Mutating a nanobody against DnaK

The target is the molecular chaperone DnaK from Pelagibaculum spongiae, possibly just one domain of it.

Target sequence: MLGIRYKKLRWWLQIMASNQLIQDTLDSLREQLQAELVQGNDSAAAVELDQNKVGRLSRMDAMQQQAMQQARLRSIQKRLSDIHRAEEALQHDEYGLCEECGEAISKQRMQVRPESVLCIGCAEKMEH

Starting nanobody, numbered sequentially rather than by an antibody scheme: QVQLVETGGGLVQPGGSLKLSCAASGSTSILVAMGWYRQAPGKQRELVATMLVRDRIISEDSVKGRFTISRDNAKNTVYLQMNSLKPEDTAVYYCNARPLLSEGDGYWGQGTQVTVSS

Co-folded model of the target and the binder:
Amino acid sequence: MLGIRYKKLRWWLQIMASNQLIQDTLDSLREQLQAELVQGNDSAAAVELDQNKVGRLSRMDAMQQQAMQQARLRSIQKRLSDIHRAEEALQHDEYGLCEECGEAISKQRMQVRPESVLCIGCAEKMEH
Amino acid sequence: QVQLVETGGGLVQPGGSLKLSCAASGSTSILVAMGWYRQAPGKQRELVATMLVRDRIISEDSVKGRFTISRDNAKNTVYLQMNSLKPEDTAVYYCNARPLLSEGDGYWGQGTQVTVSS
């Protein structure tokens, strides 16, 4: 049983629990993406090896499949990199702030992509 | 916006079992907690069991050993297996889901009645 300082201790535990939930969410996403990355690398390598055995039209289909798989792998790798940046932000009490402009990233964006480090406006600028 | 649909309530005899189901839909938001609260007539709503990310579980002492919470992440669904039911377990059971960074309690279902009676 806790004494008169119980409310102050609960406030501290509440803050730590919130940061722990964010970190746990990032950990869960990293594990999911790492598993997807391993599976995708095996598929991309297998497609690359078969090009000499097929005709021109079948070869074009295989190259299209390889290009789509490589784009998916690049997306996964970018998300893994963003997780690392979001974890650094969390450690410095900057989680949820845009790395470029310093403004708050919308809660809706963070709730969908917890690894987000740029607001929508800055993210669109970077895509140019 | 998240919509929660509870199923599995009903009338059972003491000692019986029920399994509650709650499916979340309508948003791609990451839910960091999903679980169950209950409210008996004339009483305040109370936590029964909730599951946090990475399968951490918080449950009320009176249901430990009798109720088991589980989830299917592919379906965004949480389950409450209720065994050895007692008349004291009679209540409306509400599903609750909390998004990441939520300031309040998050989202609530409409509730499902569980009645334990002879």
């Amino acid at each position: 049983m806790l004494g008169i300082r119980y409310k102050k201790l609960r406030w501290w535990l509440q803050i730590m629990a919130s940061n722990q939930l964010i970190q746990d969410t990032l950990d869960s996403l990293r594990e999911q993406l790492q598993a997807e990355l391993v599976q995708g690398n095996d598929s991309a390598a297998a497609v690359e090896l078969d090009q000499n055995k097929v005709g021109r039209l079948s070869r074009m289909d295989a190259m299209q499949q390889q290009a789509m798989q490589q784009a998916r792998l690049r997306s996964i790798q970018k998300r893994l990199s963003d997780i690392h940046r979001a974890e650094e932000a969390l450690q410095h009490d900057e989680y949820g702030l845009c790395e470029e402009c310093g403004e708050a990233i919308s809660k809706q964006r963070m709730q969908v992509r917890p690894e987000s480090v740029l607001c929508i406006g800055c993210a669109e600028k970077m895509e140019h | 916006q998240v919509q929660l649909v509870e199923t599995g309530g009903g009338l059972v005899q003491p000692g019986g079992s029920l399994k509650l189901s709650c499916a979340a839909s309508g948003s791609t938001s990451i839910l960091v907690a999903m679980g169950w609260y209950r409210q008996a007539p004339g009483k305040q709503r109370e936590l029964v069991a909730t599951m946090l990310v990475r399968d951490r579980i918080i449950s009320e002492d009176s249901v430990k050993g009798r109720f088991t919470i589980s989830r299917d992440n592919a379906k965004n669904t949480v389950y409450l297996q209720m065994n050895s039911l007692k008349p004291e377990d009679t209540a409306v059971y509400y599903c609750n889901a909390r998004p990441l960074l939520s300031e309040g309690d998050g989202y609530w279902g409409q509730g499902t009645q569980v009645t334990v009676s002879s």

All structures and binding changes here are computed predictions, not laboratory measurements.

1. Q: What do L101R and S102T do in the nanobody's CDR3 loop? A: Predicted binding is weaker than for the starting design, which remains the baseline. The binder's L101 rests against the target's I22, Y95 and M110, while S102 only grazes target Q111. The model cannot place the variant reliably, but a charged arginine plausibly suits that hydrophobic patch less well than leucine.

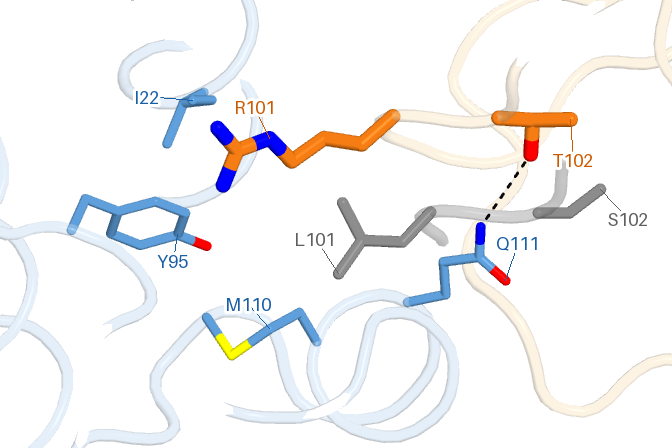
L101R and S102T near target I22, Y95, M110 and Q111, with old side chains in gray, new ones in orange and target residues in blue. In every panel, a dashed line is a polar contact in that particular model; the text counts only contacts that most of the models share.

2. Q: What about the hydrophobic CDR3 swaps L100V and L101F? A: The modelled interface deteriorates sharply. In the baseline, L100 contacts target I22 and hydrogen bonds through its backbone to target Q111. The variant's position is uncertain. Shortening one leucine and enlarging its neighbour may spoil the fit even though both stay nonpolar.

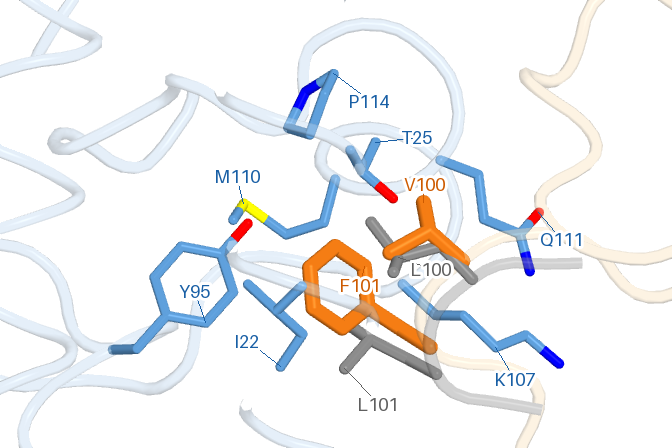
L100V and L101F among target I22, Y95, M110 and Q111.

3. Q: How does the design fare with I30V in CDR1 and L100T in CDR3? A: It is far less likely to bind, by the model. The binder's I30 lies against target T25 and P114 and shares a backbone hydrogen bond with Q111. No dependable complex emerges, but both mutations shorten side chains that touch the target, which could leave gaps.

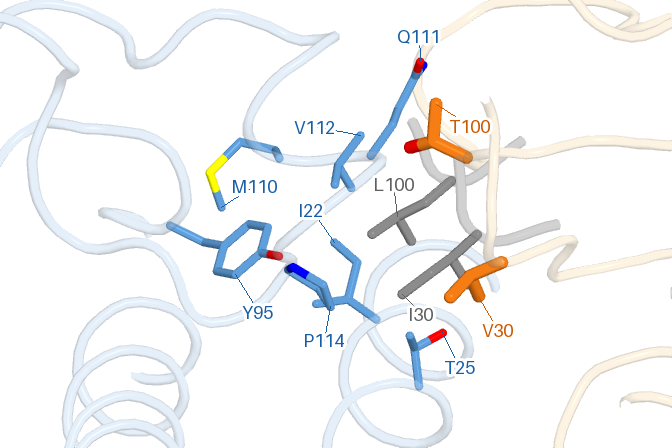
I30V and L100T, overlaid on the baseline pose, near target I22, T25, Q111 and P114.

4. Q: What happens with two isoleucines in CDR3, L101I and S102I? A: The predicted effect is strongly negative. Isoleucine branches closer to the backbone than leucine, so it may not reproduce L101's fit against target I22, Y95 and M110. Position 102 also gains bulk beside target Q111. With the new arrangement unresolved, either could be responsible.

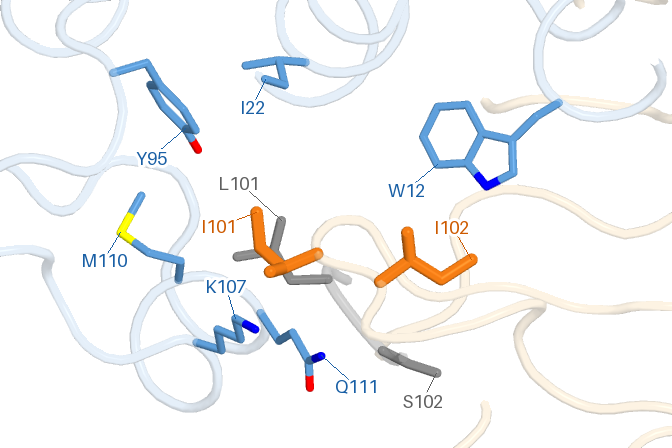
L101I and S102I beside target I22, Y95, M110 and Q111.

5. Q: What follows from V53L in CDR2 and E103D in CDR3? A: The variant is predicted to bind more weakly. Originally V53 touches target D24, and E103 forms a salt bridge with target K107. The new contacts are unclear, though a shorter aspartate might struggle to reach the lysine, and a larger leucine might crowd D24.

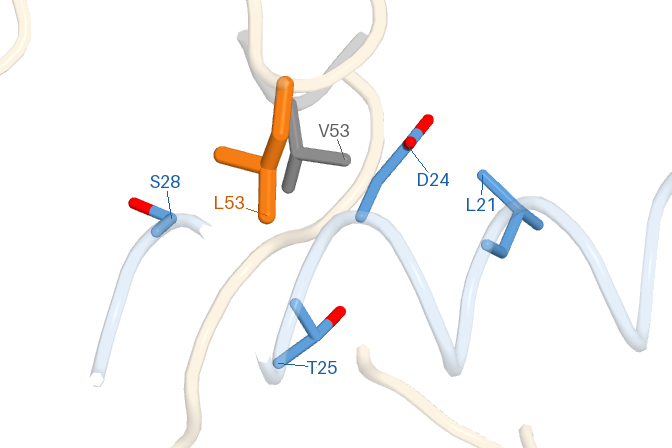
V53L near target L21, D24, T25 and S28.

6. Q: How do P99T and L100F in CDR3 affect things? A: Predicted binding is essentially unchanged, so the baseline stays. F100 keeps leucine's contact with target I22 and the backbone bond to Q111, and also reaches T25, Y95, M110 and P114. However, T99 only brushes target Q111, where proline sat snugly. L101 also loses its hold on target M110, and E103 its contact and salt bridge with target K107. The gains and losses may cancel.

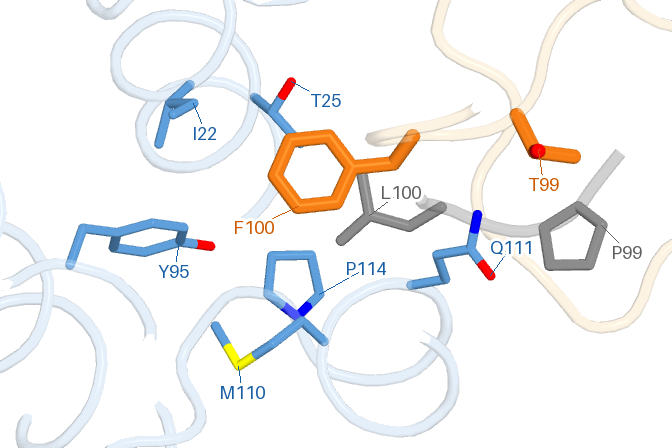
P99T and L100F with target I22, T25, Y95, M110, Q111 and P114.

7. Q: What is the effect of V32I in CDR1 with L101N in CDR3? A: Predicted binding is much weaker. V32 only skims target L21 and T25, whereas L101 covers the hydrophobic patch at I22, Y95 and M110. A polar asparagine there is a likely cost, although the mutations come together and the variant has no trustworthy placement.

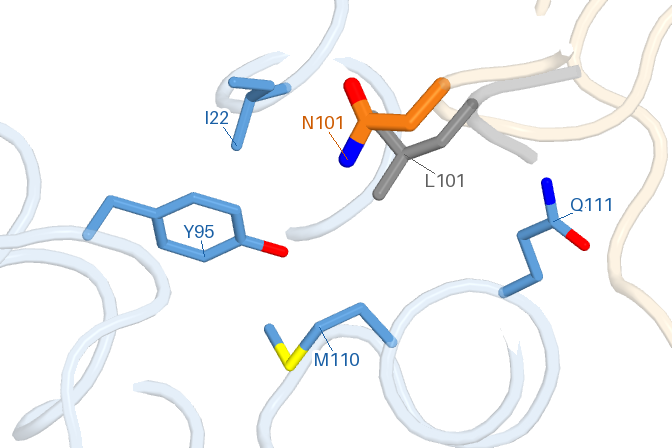
L101N facing target I22, Y95, M110 and Q111.

8. Q: And I30V in CDR1 paired with R54Y in CDR2? A: The modelled interface deteriorates. R54 lies along the acidic face of a target helix, touching D24 and D27 and forming a salt bridge with E31. Tyrosine cannot supply that positive charge, and valine may reach target T25 and P114 less well than I30. Both explanations are inferences, since the model does not settle on a complex.

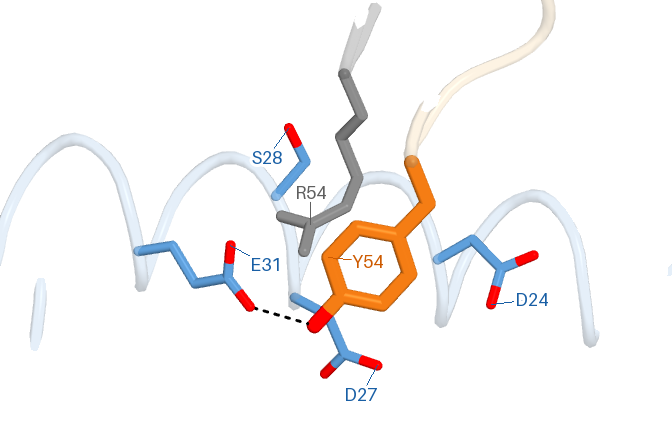
R54Y beside target D24, D27, S28 and E31.

9. Q: What happens when R54K in CDR2 accompanies L100F in CDR3? A: The modelled interface improves, and this variant becomes the baseline. K54 stays against target D24 and D27, with its salt bridge moving from E31 to D27. F100 again extends beyond target I22 to T25, Y95, M110 and P114, keeping the backbone bond to Q111. Its ring seems to fill this pocket better than leucine, although I30, P99 and L101 loosen from target T25, Q111 and I22, respectively. L100F brings no net gain with a different partner in step 6, so the credit belongs to the pair.

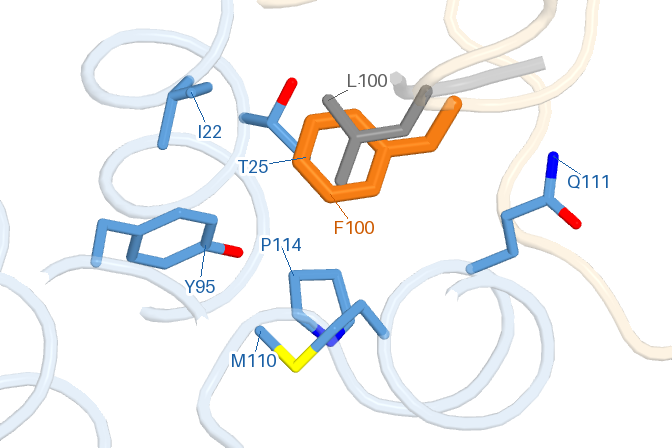
L100F among target I22, T25, Y95, M110, Q111 and P114.

10. Q: What does F100K in CDR3 do on its own? A: The design is predicted to bind far more weakly. Phenylalanine sits among the target's I22, T25, Y95, M110 and P114, a largely nonpolar setting. The lysine variant cannot be positioned with confidence, probably because it gives up the ring's broad contact and brings a charge that is costly to bury.

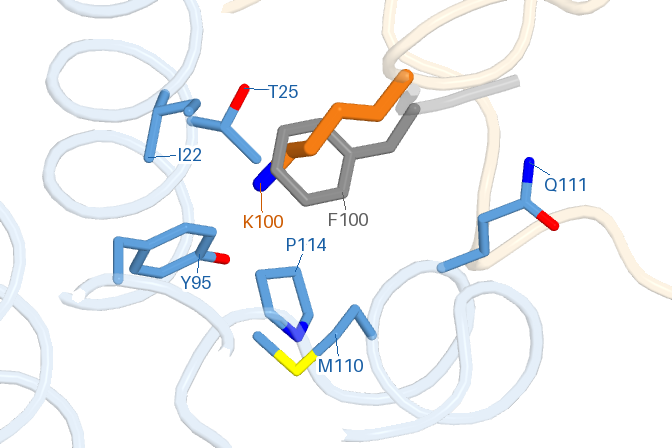
F100K, overlaid on the baseline pose, with target I22, T25, Y95, M110 and P114.

11. Q: How about I30L in CDR1 with F100H in CDR3? A: The predicted effect is again strongly negative. Histidine keeps a ring in the pocket, but a smaller, more polar one. Leucine reshapes a residue that touches target P114 and bonds to the backbone of Q111. Either could hurt, and the variant's geometry is too uncertain to say more.

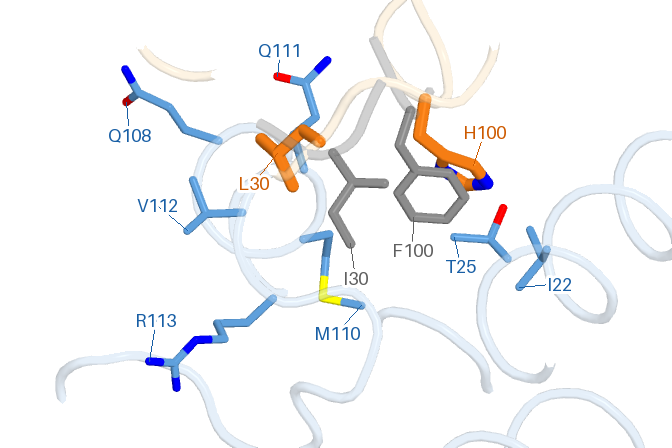
I30L and F100H, overlaid on the baseline pose, near target I22, T25, M110 and Q111.

12. Q: What comes of the single CDR3 mutation L101D? A: The modelled interface deteriorates badly. In this baseline, L101 makes only light contact with target K107, M110 and Q111. Aspartate forms a salt bridge with K107, while the binder's R56 gains one with target D24, and V32 and E103 gain contacts with target M16 and K107. However, F100 loses its backbone bond to target Q111. That loss, or the cost of a charge beside the hydrophobic pocket, may outweigh all the additions.

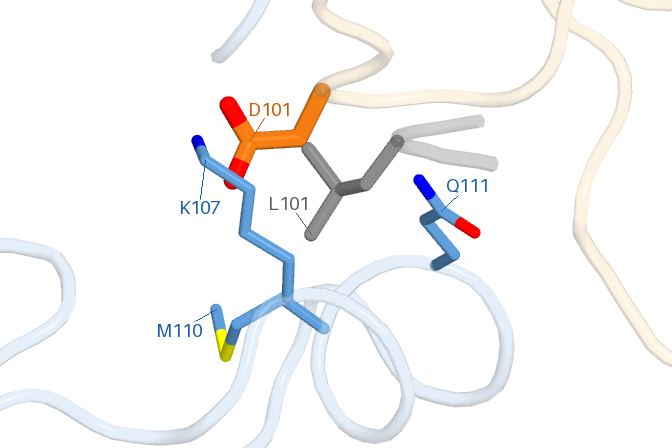
L101D next to target K107, M110 and Q111.

13. Q: What do two asparagines, V53N in CDR2 and L101N in CDR3, change? A: By the model, the design is much less likely to bind. V53 contacts target D24, and L101 sits lightly by target K107, M110 and Q111. No reliable new contacts are available, but the result echoes step 7 in suggesting that asparagine is a poor substitute at 101.

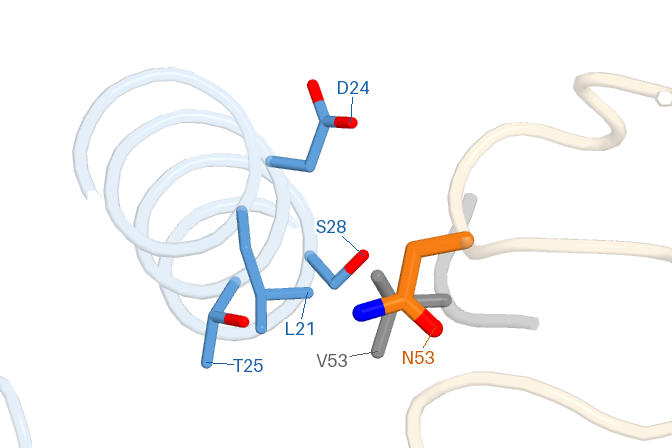
V53N near target L21, D24, T25 and S28.

14. Q: How does the design respond to T28S in CDR1 and P99S in CDR3? A: Predicted binding is weaker. T28 grazes target Q111 and V112, while S28 grazes only V112. Position 99 stays in faint contact with Q111, and the binder's R56 gains a salt bridge with target D24. These contacts do not explain the decline, though losing proline may make the loop floppier.

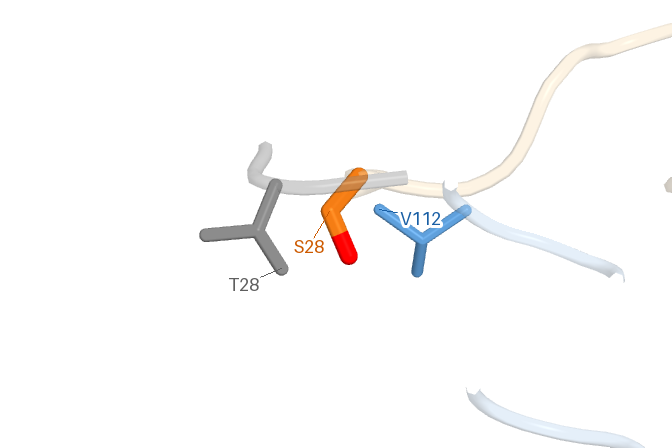
T28S beside target V112.

15. Q: What about F100Y and L101K in CDR3? A: The variant is predicted to bind much more weakly. Tyrosine adds a hydroxyl to the ring in the nonpolar pocket, and lysine puts a positive charge near the target's own K107. Both are plausible penalties, but the model leaves the binding arrangement in doubt.

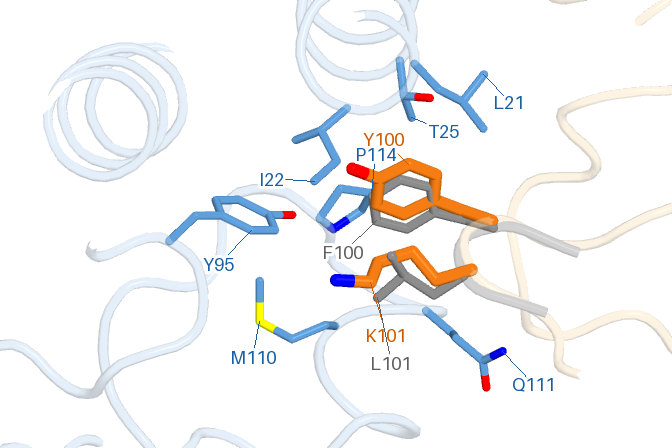
F100Y and L101K, overlaid on the baseline pose, near target I22, Y95, M110 and Q111.

16. Q: What results from S102E and D105F, further along CDR3? A: Predicted binding is stronger, and both mutations join the baseline. E102, like serine, hardly meets target Q111. D105 has no steady partner, but F105 nestles against the target's I4, Y6 and W12. The binder's I30 regains target T25, and framework residues Y37 and Q44 pick up target I4 and G3. Covering a second hydrophobic patch is the likeliest explanation, although D105F is not tested alone.

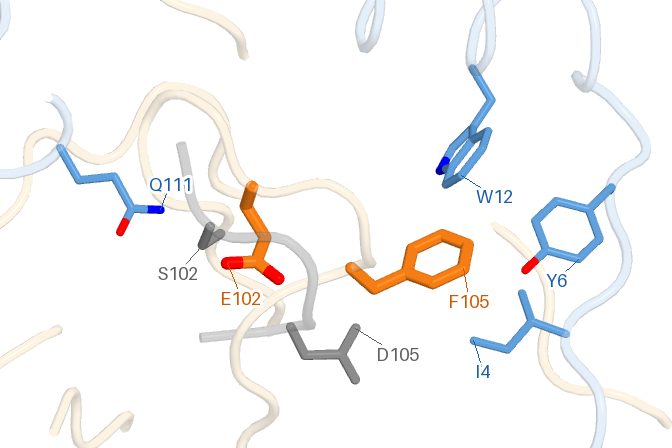
S102E and D105F with target I4, Y6, W12 and Q111.

17. Q: What is the effect of S59D in CDR2 with F100Q in CDR3? A: The modelled interface deteriorates steeply. S59 has only a glancing contact with target K8, while F100 occupies the pocket around target I22, Y95 and M110. The variant's placement is unreliable, but replacing that ring with a polar amide seems the larger disruption.

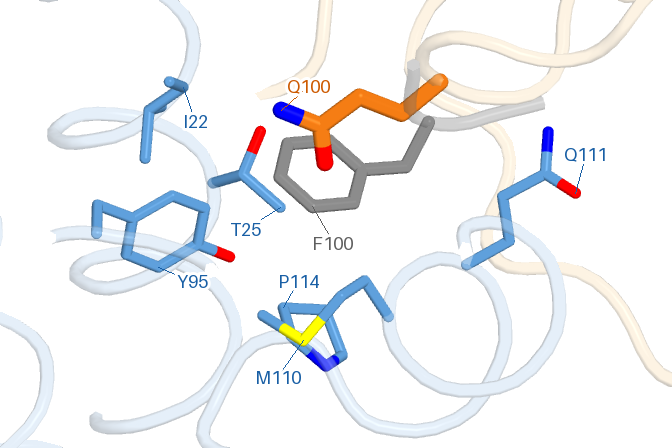
F100Q, overlaid on the baseline pose, among target I22, T25, Y95, M110 and P114.

18. Q: What does R98A in CDR3 do by itself? A: The design is predicted to bind more tightly and becomes the baseline. Arginine and alanine both merely brush target W12 and M16, so the contact changes lie elsewhere. G104 gains a backbone hydrogen bond to target W12, and K54 gains a salt bridge with target E31. Meanwhile Y37 loses target I4, and target R5 loses its backbone bond to R45 and its salt bridge with E46. Removing a bulky, charged side chain may let CDR3 settle against W12.

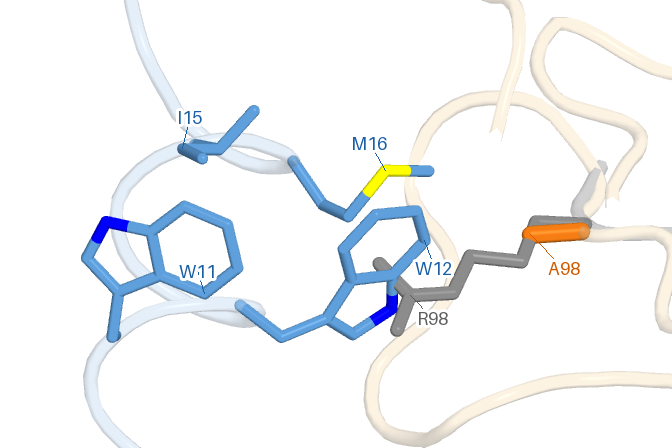
R98A near target W11, W12, I15 and M16.

The best design overall comes from step 18 and carries R54K, R98A, L100F, S102E and D105F. Its predicted binding is far stronger than the starting nanobody's, and the model is confident about its interface.

Final sequence: QVQLVETGGGLVQPGGSLKLSCAASGSTSILVAMGWYRQAPGKQRELVATMLVKDRIISEDSVKGRFTISRDNAKNTVYLQMNSLKPEDTAVYYCNAAPFLEEGFGYWGQGTQVTVSS

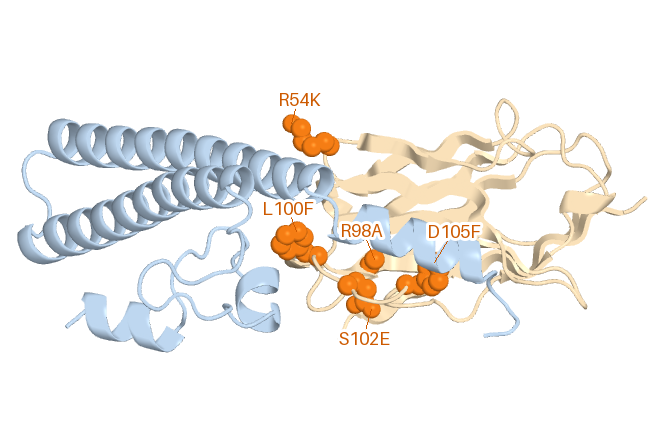
The whole final complex, with the target in pale blue, the binder in pale orange and the side chains that differ from the start as orange spheres.

For this target, the predictions favor a CDR3 that covers two hydrophobic patches. Phenylalanine at binder position 100 fills the pocket of target I22, T25, Y95, M110 and P114, with its backbone bonded to Q111. Next to it, L101 lies against target K107 and M110. A second phenylalanine, at 105, covers target I4, L9 and W12 in the final model. Alanine is preferred to arginine at 98, perhaps because it helps G104 bond to target W12.

Around those patches, the favored design matches charges: K54 with target E31, E103 with target K107, and E60 with target K8. Nonpolar side chains add support, with V32 on target L21, V53 on D24, A33 and L52 on W12, and L47 and I58 on W11. The framework's Q44, R45 and W108 hold the target's loop from G3 to R5.

The predictions argue against polar or charged side chains at binder positions 100 and 101, even when a salt bridge results. Shape appears to matter too, since every variant that replaces L101 or puts valine or threonine at 100 fares worse. Variants that alter I30 or V53, or remove the positive charge at 54, are also disfavored, though that evidence comes only from paired mutations.